Scientist: We have a nanobody against a YkuS family protein from Bacillota.

Target sequence: MNKRVIIEDSLRNHIKFLKQSGYHIHEVDSLKNTDQLDSFDYDAIVVANSDNIPMDATSFRPGAPIVEASDKTPEEVFNILRGRY

Starting design: DVQLVESGGGLVQPGGSLRLSCAYSGSGIDLFSADWYRQAPGKERELVAGIRNRRRRGADSTNYADSVKGRFTISRDSAKNTVYLQMNSLKPEDTAVYYCNAYLREDSVIDGYWGQGTQVTVSS

Computed backbone of the complex, before any changes:
């Protein structure tokens, strides 16, 4: 299974852990602009907080989950992503 | 297992009203967002209305396609795990299969689901 993740670049420790775990990471500084979601192929989106995600962000890859990481360790996020594949 | 069931479609005269329902089920599930799409024969599926649960940030956010603004209202009843589309002043051009796309939150994970579609026909 190809494991490609778009992730907010503020999540430095999560990015490090996921890269070391074999994920293909595309870092973004914000999801307020959905151009990045349209331009890249991904299996999941990881954000600190989902409250600021644009309403149309879910329309580009309808099957891809959104994972909120603000209250989760890197390992917890990894386990969430792994358990869904 | 999550289920998403649409209902409320049917045949109605121009100027009439219908209320579509999109019911979701699952333990520990909360609505993140829902959209109603529609697809008429020979046309692309189009967004009709959307609703986003704002939780601690206030009232729900909504948006509408220009062609339905002022006539359709999206809403939800969290006690019934249901999203509604109230469709008033219906026109023949509103004829389509209507689909609910709901994103449901369980803990820190938000997943999207589609309903099977419900037919709305506006005709004399």
């Amino acid at each position: 299974m190809n494991k490609r993740v778009i992730i907010e670049d503020s999540l430095r420790n999560h990015i490090k852990f996921l890269k070391q775990s074999g994920y293909h990471i595309h870092e973004v500084d914000s999801l307020k602009n959905t151009d990045q979601l349209d331009s890249f192929d991904y299996d999941a989106i990881v954000v600190a907080n989902s409250d600021n995600i644009p309403m149309d962000a879910t329309s580009f890859r309808p099957g891809a989950p959104i994972v909120e990481a603000s209250d989760k360790t890197p390992e917890e996020v990894f386990n969430i992503l792994r358990g869904r594949y | 297992d999550v289920q998403l069931v649409e209902s409320g479609g049917g045949l109605v005269q121009p100027g009439g009203s219908l209320r579509l329902s999109c019911a979701y089920s699952g333990s520990g599930i909360d609505l993140f967002s829902a959209d109603w799409y529609r697809q008429a024969p020979g046309k692309e599926r189009e967004l009709v209305a959307g609703i986003r649960n704002r939780r601690r940030r206030g009232a729900d956010s909504t948006n509408y396609a220009d062609s339905v603004k002022g006539r359709f209202t999206i809403s939800r009843d969290s006690a019934k795990n249901t999203v509604y589309l109230q469709m008033n002043s219906l026109k023949p051009e509103d004829t389509a299969v209507y689909y609910c796309n709901a994103y449901l939150r369980e803990d820190s994970v938000i997943d999207g689901y589609w309903g099977q579609g419900t037919q709305v026909t506006v005709s004399s």

How does it sit?

Colleague: Everything I say about structure and binding comes from computation, not measurement. Numbering is sequential along each chain, with no antibody scheme. In CDR3, Ser108 and Ile110 form backbone hydrogen bonds with target strand residues Glu68 and Ile66. Nearby, the binder's Arg105, Asp107 and Asp111 make salt bridges with target Glu68, Lys72 and Arg84, respectively. CDR1 and CDR2 meet the target loop from Ser50 to Met55. Each trial is compared with the parent, the best design so far.

Scientist: Take Arg57→Lys in CDR2. The arginine rests on target Asp51 and hydrogen-bonds to target Asn52.

Colleague: The predicted effect is neutral, so the parent stays. Lysine keeps the Asp51 contact and the positive charge but loses the Asn52 bond, which apparently matters little.

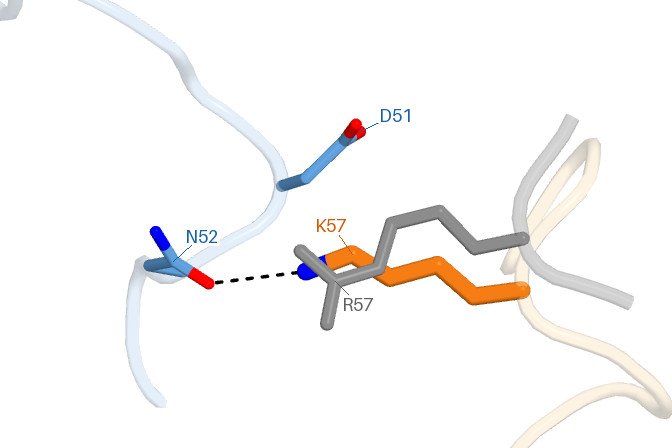
Arg57→Lys by target Asp51 and Asn52, with the old side chain gray, the new one orange and target residues blue. These views use one predicted model apiece and draw its polar contacts as dashes; the description keeps to bonds found in a majority of the models.

Scientist: What about Ser108→Arg? The serine lies against target Glu68, paired backbone to backbone.

Colleague: That design is far less likely to bind, by the model, and is dropped. No reliable pose emerges. Arginine might seem a natural partner for glutamate, but it may be too bulky where the backbones meet.

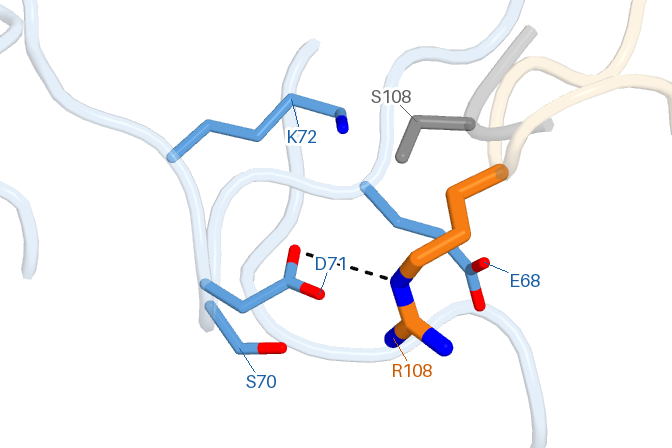
Ser108→Arg with target Glu68, Ser70, Asp71 and Lys72.

Scientist: In CDR1, Phe32 presses against target Ser50. What does Phe32→Leu do?

Colleague: The modelled interaction gets stronger, and this becomes the parent. Leucine only grazes target Ser50 and Met55, but the pose shifts. The binder's Ser33 and Arg52 now hydrogen-bond to the Met55 backbone, and its Tyr103 packs against that residue. Arg52 gives up its Met55 packing and its bonds to target Ile53 and Pro54. Removing the ring probably lets the binder settle around Met55.

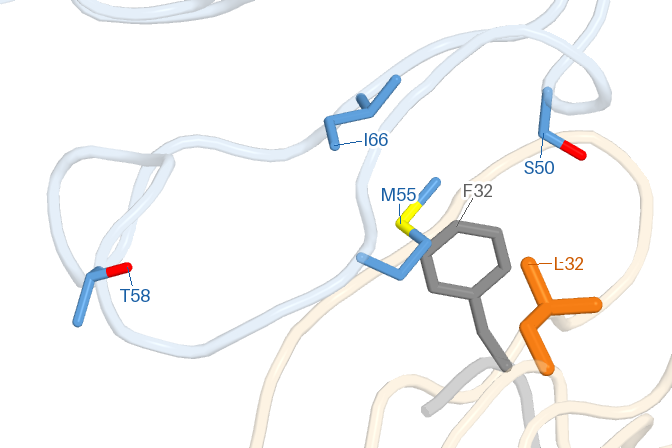
Phe32→Leu with target Ser50, Met55, Thr58 and Ile66.

Scientist: And Leu32→Tyr, replacing that light touch on target Ser50 and Met55?

Colleague: It is a poorer predicted binder, so leucine stays. Tyrosine lies on Ser50 and hydrogen-bonds to its backbone, but the pose moves. Arg52 returns to its starting contacts, both bonds to the Met55 backbone go, and the binder's Arg56 loses a salt bridge with target Asp51. The ring seems to cost more than its new bond repays.

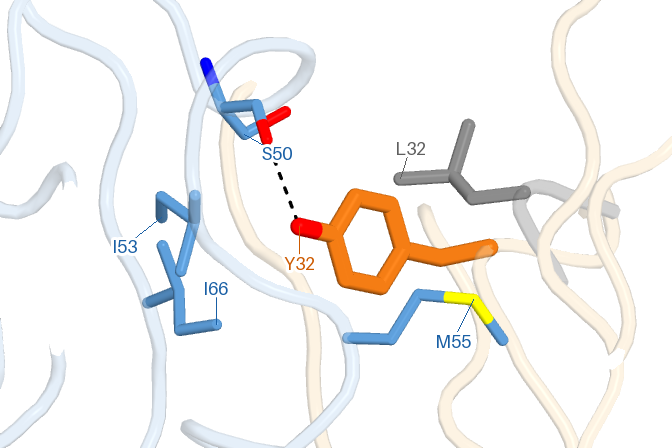
Leu32→Tyr with target Ser50, Ile53, Met55 and Ile66.

Scientist: Consider Asp35→Leu/Ile110→Met. Asp35 in CDR1 brushes target Met55 and Asp56. Ile110 contacts target Met55, Ile66 and Glu68, with its backbone bond to Ile66.

Colleague: The pair is computed to be unfavorable and is set aside. Leu35 packs against target Met55 and Ser59. Met110 keeps its hold on Ile66 but trades Met55 and Glu68 for Ser50 and Val67. The pose shifts, and Ser33, Arg52 and Tyr103 lose the Met55 contacts they had gained. That may be the cost, though neither mutation can be blamed separately.

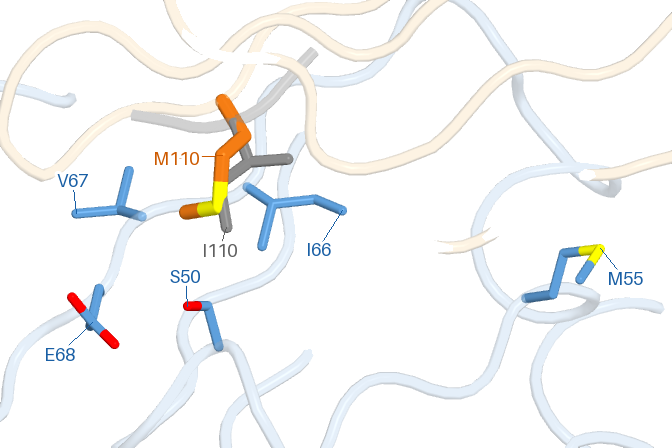
Ile110→Met with target Ser50, Met55, Ile66, Val67 and Glu68.

Scientist: How about Tyr103→His/Asp107→Gly in CDR3? Tyr103 covers target Met55 and Asp56 and hydrogen-bonds to the Asp56 backbone. Asp107 now only skims target Glu68.

Colleague: The predicted effect is negative, leaving the parent unchanged. Histidine keeps the packing without the hydrogen bond, and glycine still skims Glu68. The binder's Tyr37 and Asn101 pick up target Ala57. The missing bond is a plausible cause, but two positions change at once.

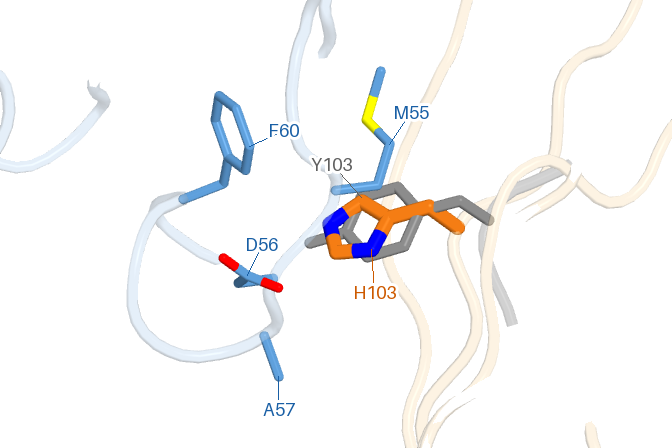
Tyr103→His with target Met55, Asp56, Ala57 and Phe60.

Scientist: Then Tyr103→Val alone, at that same contact with target Met55 and Asp56?

Colleague: The modelled interaction gets much weaker, and tyrosine stays. Valine reaches only Met55, while the binder's Ser33, Arg52 and Ile110 all lose contacts with that methionine. Tyrosine's long ring and hydroxyl probably steady the whole patch.

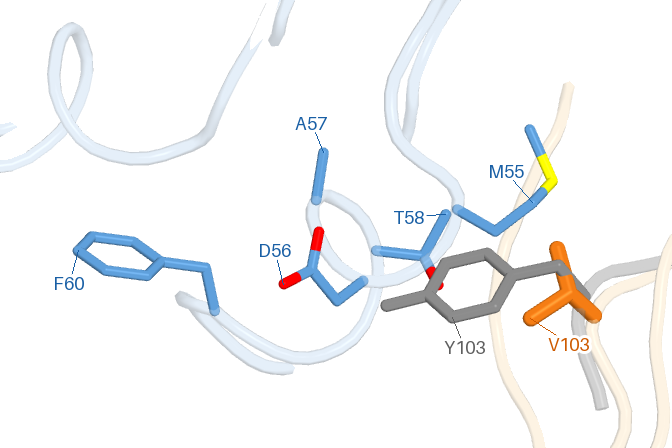
Tyr103→Val with target Met55, Asp56, Ala57, Thr58 and Phe60.

Scientist: Arg52 in CDR2 hydrogen-bonds to the backbone of target Met55. What happens with Arg52→Ser?

Colleague: The design is less likely to bind, by the model, so arginine is retained. Serine makes no lasting contact, presumably being too short. New hydrogen bonds from the binder's Arg54 and Arg105 to target Ile53 and Ser50, respectively, don't compensate.

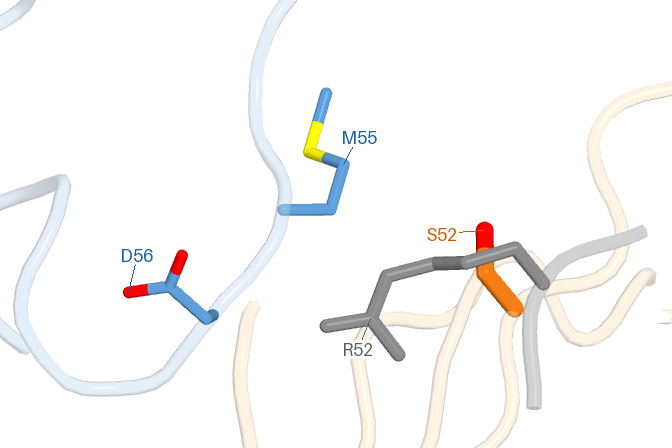
Arg52→Ser with target Met55 and Asp56.

Scientist: What of Leu32→Gln, where leucine grazes target Ser50 and Met55?

Colleague: It is about as good a predicted binder, and the parent stands. Glutamine lightly touches those two and target Asp51. The binder's Arg105 gains a bond to Ser50, while its Ile110 leaves target Glu68. Avoiding a ring here seems to matter more than being hydrophobic.

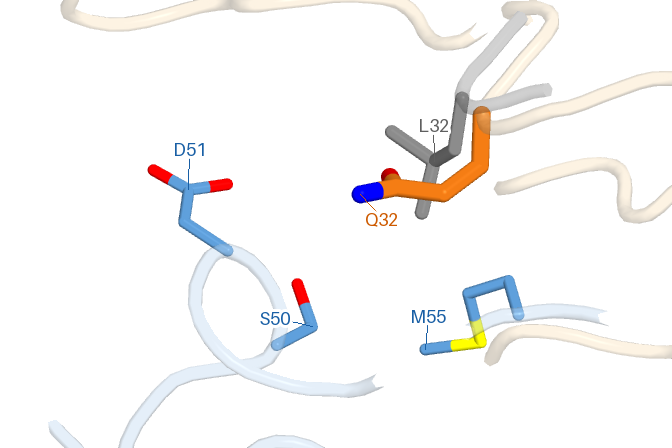
Leu32→Gln with target Ser50, Asp51 and Met55.

Scientist: In this parent, Asp111 in CDR3 rests on target Pro65. How does Asp111→Asn fare?

Colleague: It is computed to be favorable and is carried forward. Asparagine rests on Pro65 too, so the contacts don't explain the gain. With the original salt bridge to target Arg84 already gone, a neutral amide may suit this nonpolar neighbor better than an unpaired charge.

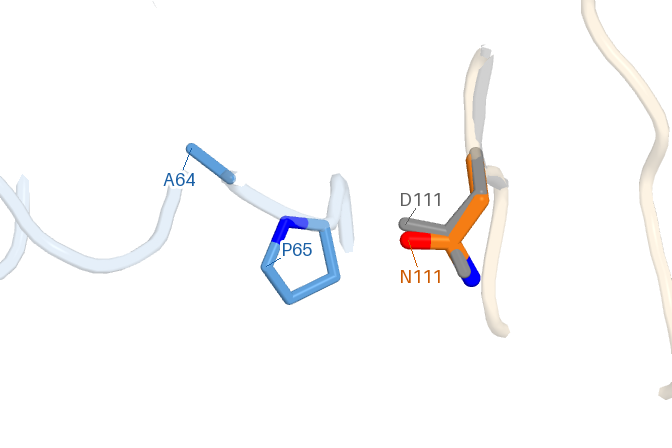
Asp111→Asn with target Ala64 and Pro65.

Scientist: Take Tyr103→Asn/Ser108→Leu. The tyrosine holds target Met55 and Asp56, and the serine pairs with target Glu68.

Colleague: The predicted effect is strongly negative, and both are discarded. The model finds no convincing pose. Shrinking residue 103 and enlarging residue 108 each echo an earlier setback, so either or both could be responsible.

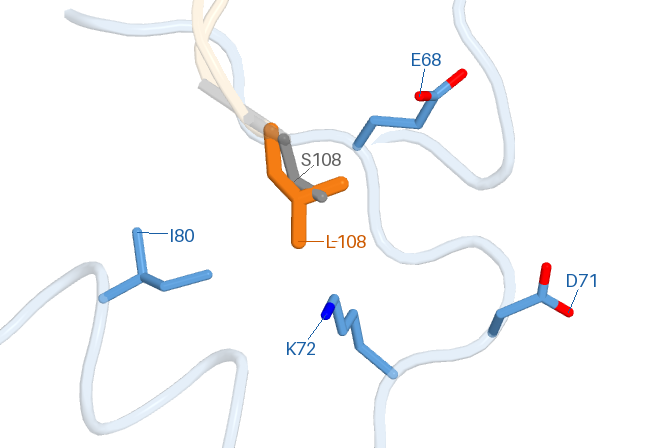
Ser108→Leu with target Glu68, Asp71, Lys72 and Ile80.

Scientist: And Ser108→Asp/Val109→Thr? Besides the serine's pairing with target Glu68, the valine brushes target Pro65, Ile66, Ile80, Arg84 and Tyr85.

Colleague: The modelled interaction is about unchanged, so the parent remains. Asp108 leaves Glu68 for Ile80, and Thr109 settles on Pro65. The binder's Leu32 and Asn101 gain packing on target Met55 and Ala57, respectively. The Glu68 backbone bond thus looks replaceable, at least with these short polar side chains.

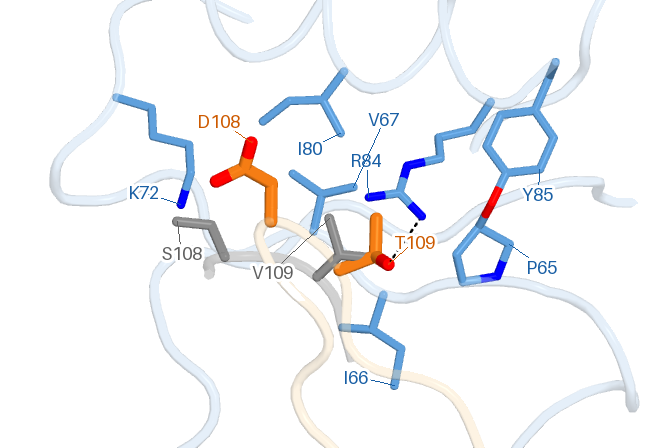
Ser108→Asp/Val109→Thr with target Pro65, Ile66, Val67, Lys72, Ile80, Arg84 and Tyr85.

Scientist: What about Tyr103→His by itself, again replacing the ring on target Met55 and the bond to target Asp56?

Colleague: It is a much poorer predicted binder, with no dependable pose, and isn't kept. A smaller ring apparently can't stand in for tyrosine. The setback was milder alongside Gly107, but that parent also differed at position 111, so glycine can't be credited.

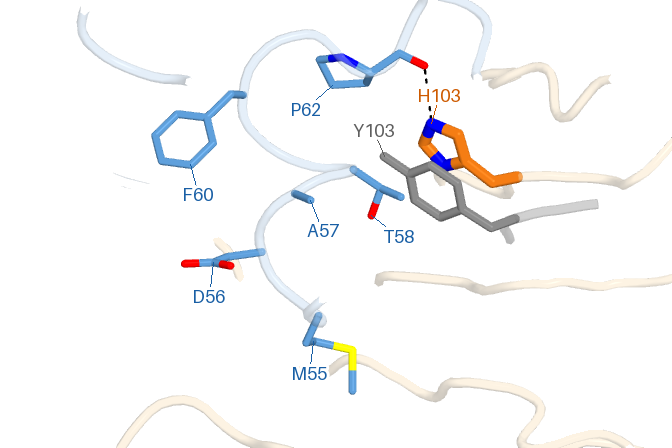
Tyr103→His with target Met55, Asp56, Ala57, Thr58, Phe60 and Pro62.

Scientist: And Leu32→Tyr on the Asn111 parent, where leucine still just touches target Ser50 and Met55?

Colleague: This is computed to be strongly unfavorable, so leucine remains. Tyrosine bonds to the Ser50 backbone and packs against Ser50 and target Ile66. The pose shifts, Ser33 comes off Met55, and Arg52 reverts to its starting contacts. On both parents, the ring appears to displace the binder.

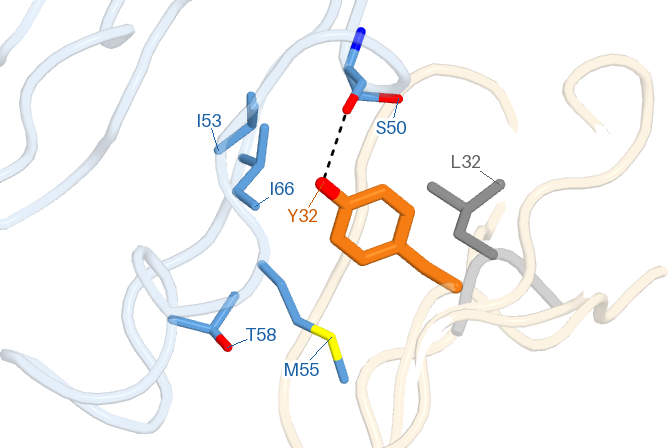
Leu32→Tyr with target Ser50, Ile53, Met55, Thr58 and Ile66.

Scientist: Consider Asn53→His/Arg54→Tyr in CDR2. Neither old residue has a stable target contact in the parent.

Colleague: The design is more likely to bind, by the model, and becomes the parent. His53 stays clear of the target, while Tyr54 lies against target Asp51. The binder's Arg52 swaps its Met55 backbone bond for bonds to target Ser50 and Ile53, and packs on Met55. Its Ile110 loses contact with target Glu68. The added contact and reseated arginine may help, but the two mutations can't be separated.

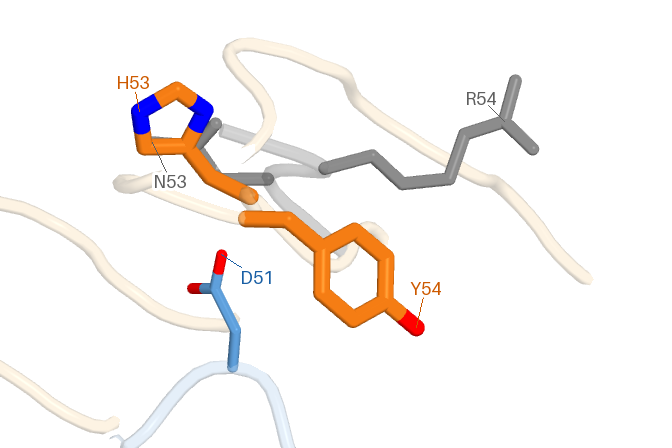
Asn53→His/Arg54→Tyr with target Asp51.

Scientist: What does Arg56→His do? This CDR2 arginine hydrogen-bonds to target Asn49 and Ser70, bonds through its backbone to target Asp51, and forms a salt bridge with target Glu68.

Colleague: The modelled interaction gets weaker, and arginine stays. Histidine touches and hydrogen-bonds to Asp51 alone, and the binder's Arg52 reverses its latest rearrangement. Shorter and mostly uncharged, histidine probably can't link the target's loop to Glu68.

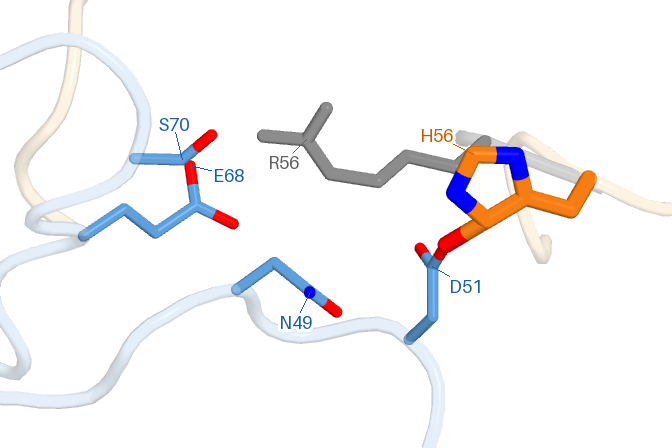
Arg56→His with target Asn49, Asp51, Glu68 and Ser70.

Scientist: Which design is best overall?

Colleague: The one carrying Phe32→Leu/Asn53→His/Arg54→Tyr/Asp111→Asn. It is a far better predicted binder than the start, with a confidently modelled interface.

Final design: DVQLVESGGGLVQPGGSLRLSCAYSGSGIDLLSADWYRQAPGKERELVAGIRHYRRRGADSTNYADSVKGRFTISRDSAKNTVYLQMNSLKPEDTAVYYCNAYLREDSVINGYWGQGTQVTVSS

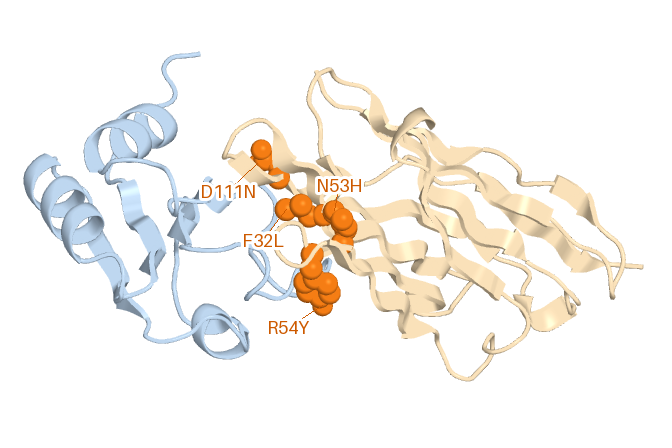
The whole final complex, target pale blue and binder pale orange, with side chains that differ from the start as orange spheres.

Scientist: So what does this target want from a binder?

Colleague: The predictions favor surrounding target Met55 with the binder's Leu32, Ser33, Arg52, Tyr103 and Ile110. Tyrosine at 103 packs there and bonds to the backbone of target Asp56, arginine at 52 reaches the loop's backbone, and Ile110 pairs with target Ile66. Target Glu68 draws salt bridges from the binder's Arg55, Arg56 and Arg105, with Arg56 also tying in target Asn49 and Ser70. On the binder, the predictions also favor a medium, nonaromatic side chain at 32, a short one at 108, a neutral amide at 111, and His53 together with Tyr54. They argue against rings at 32, bulk at 108, smaller residues at 103, and shortening Arg52 or Arg56.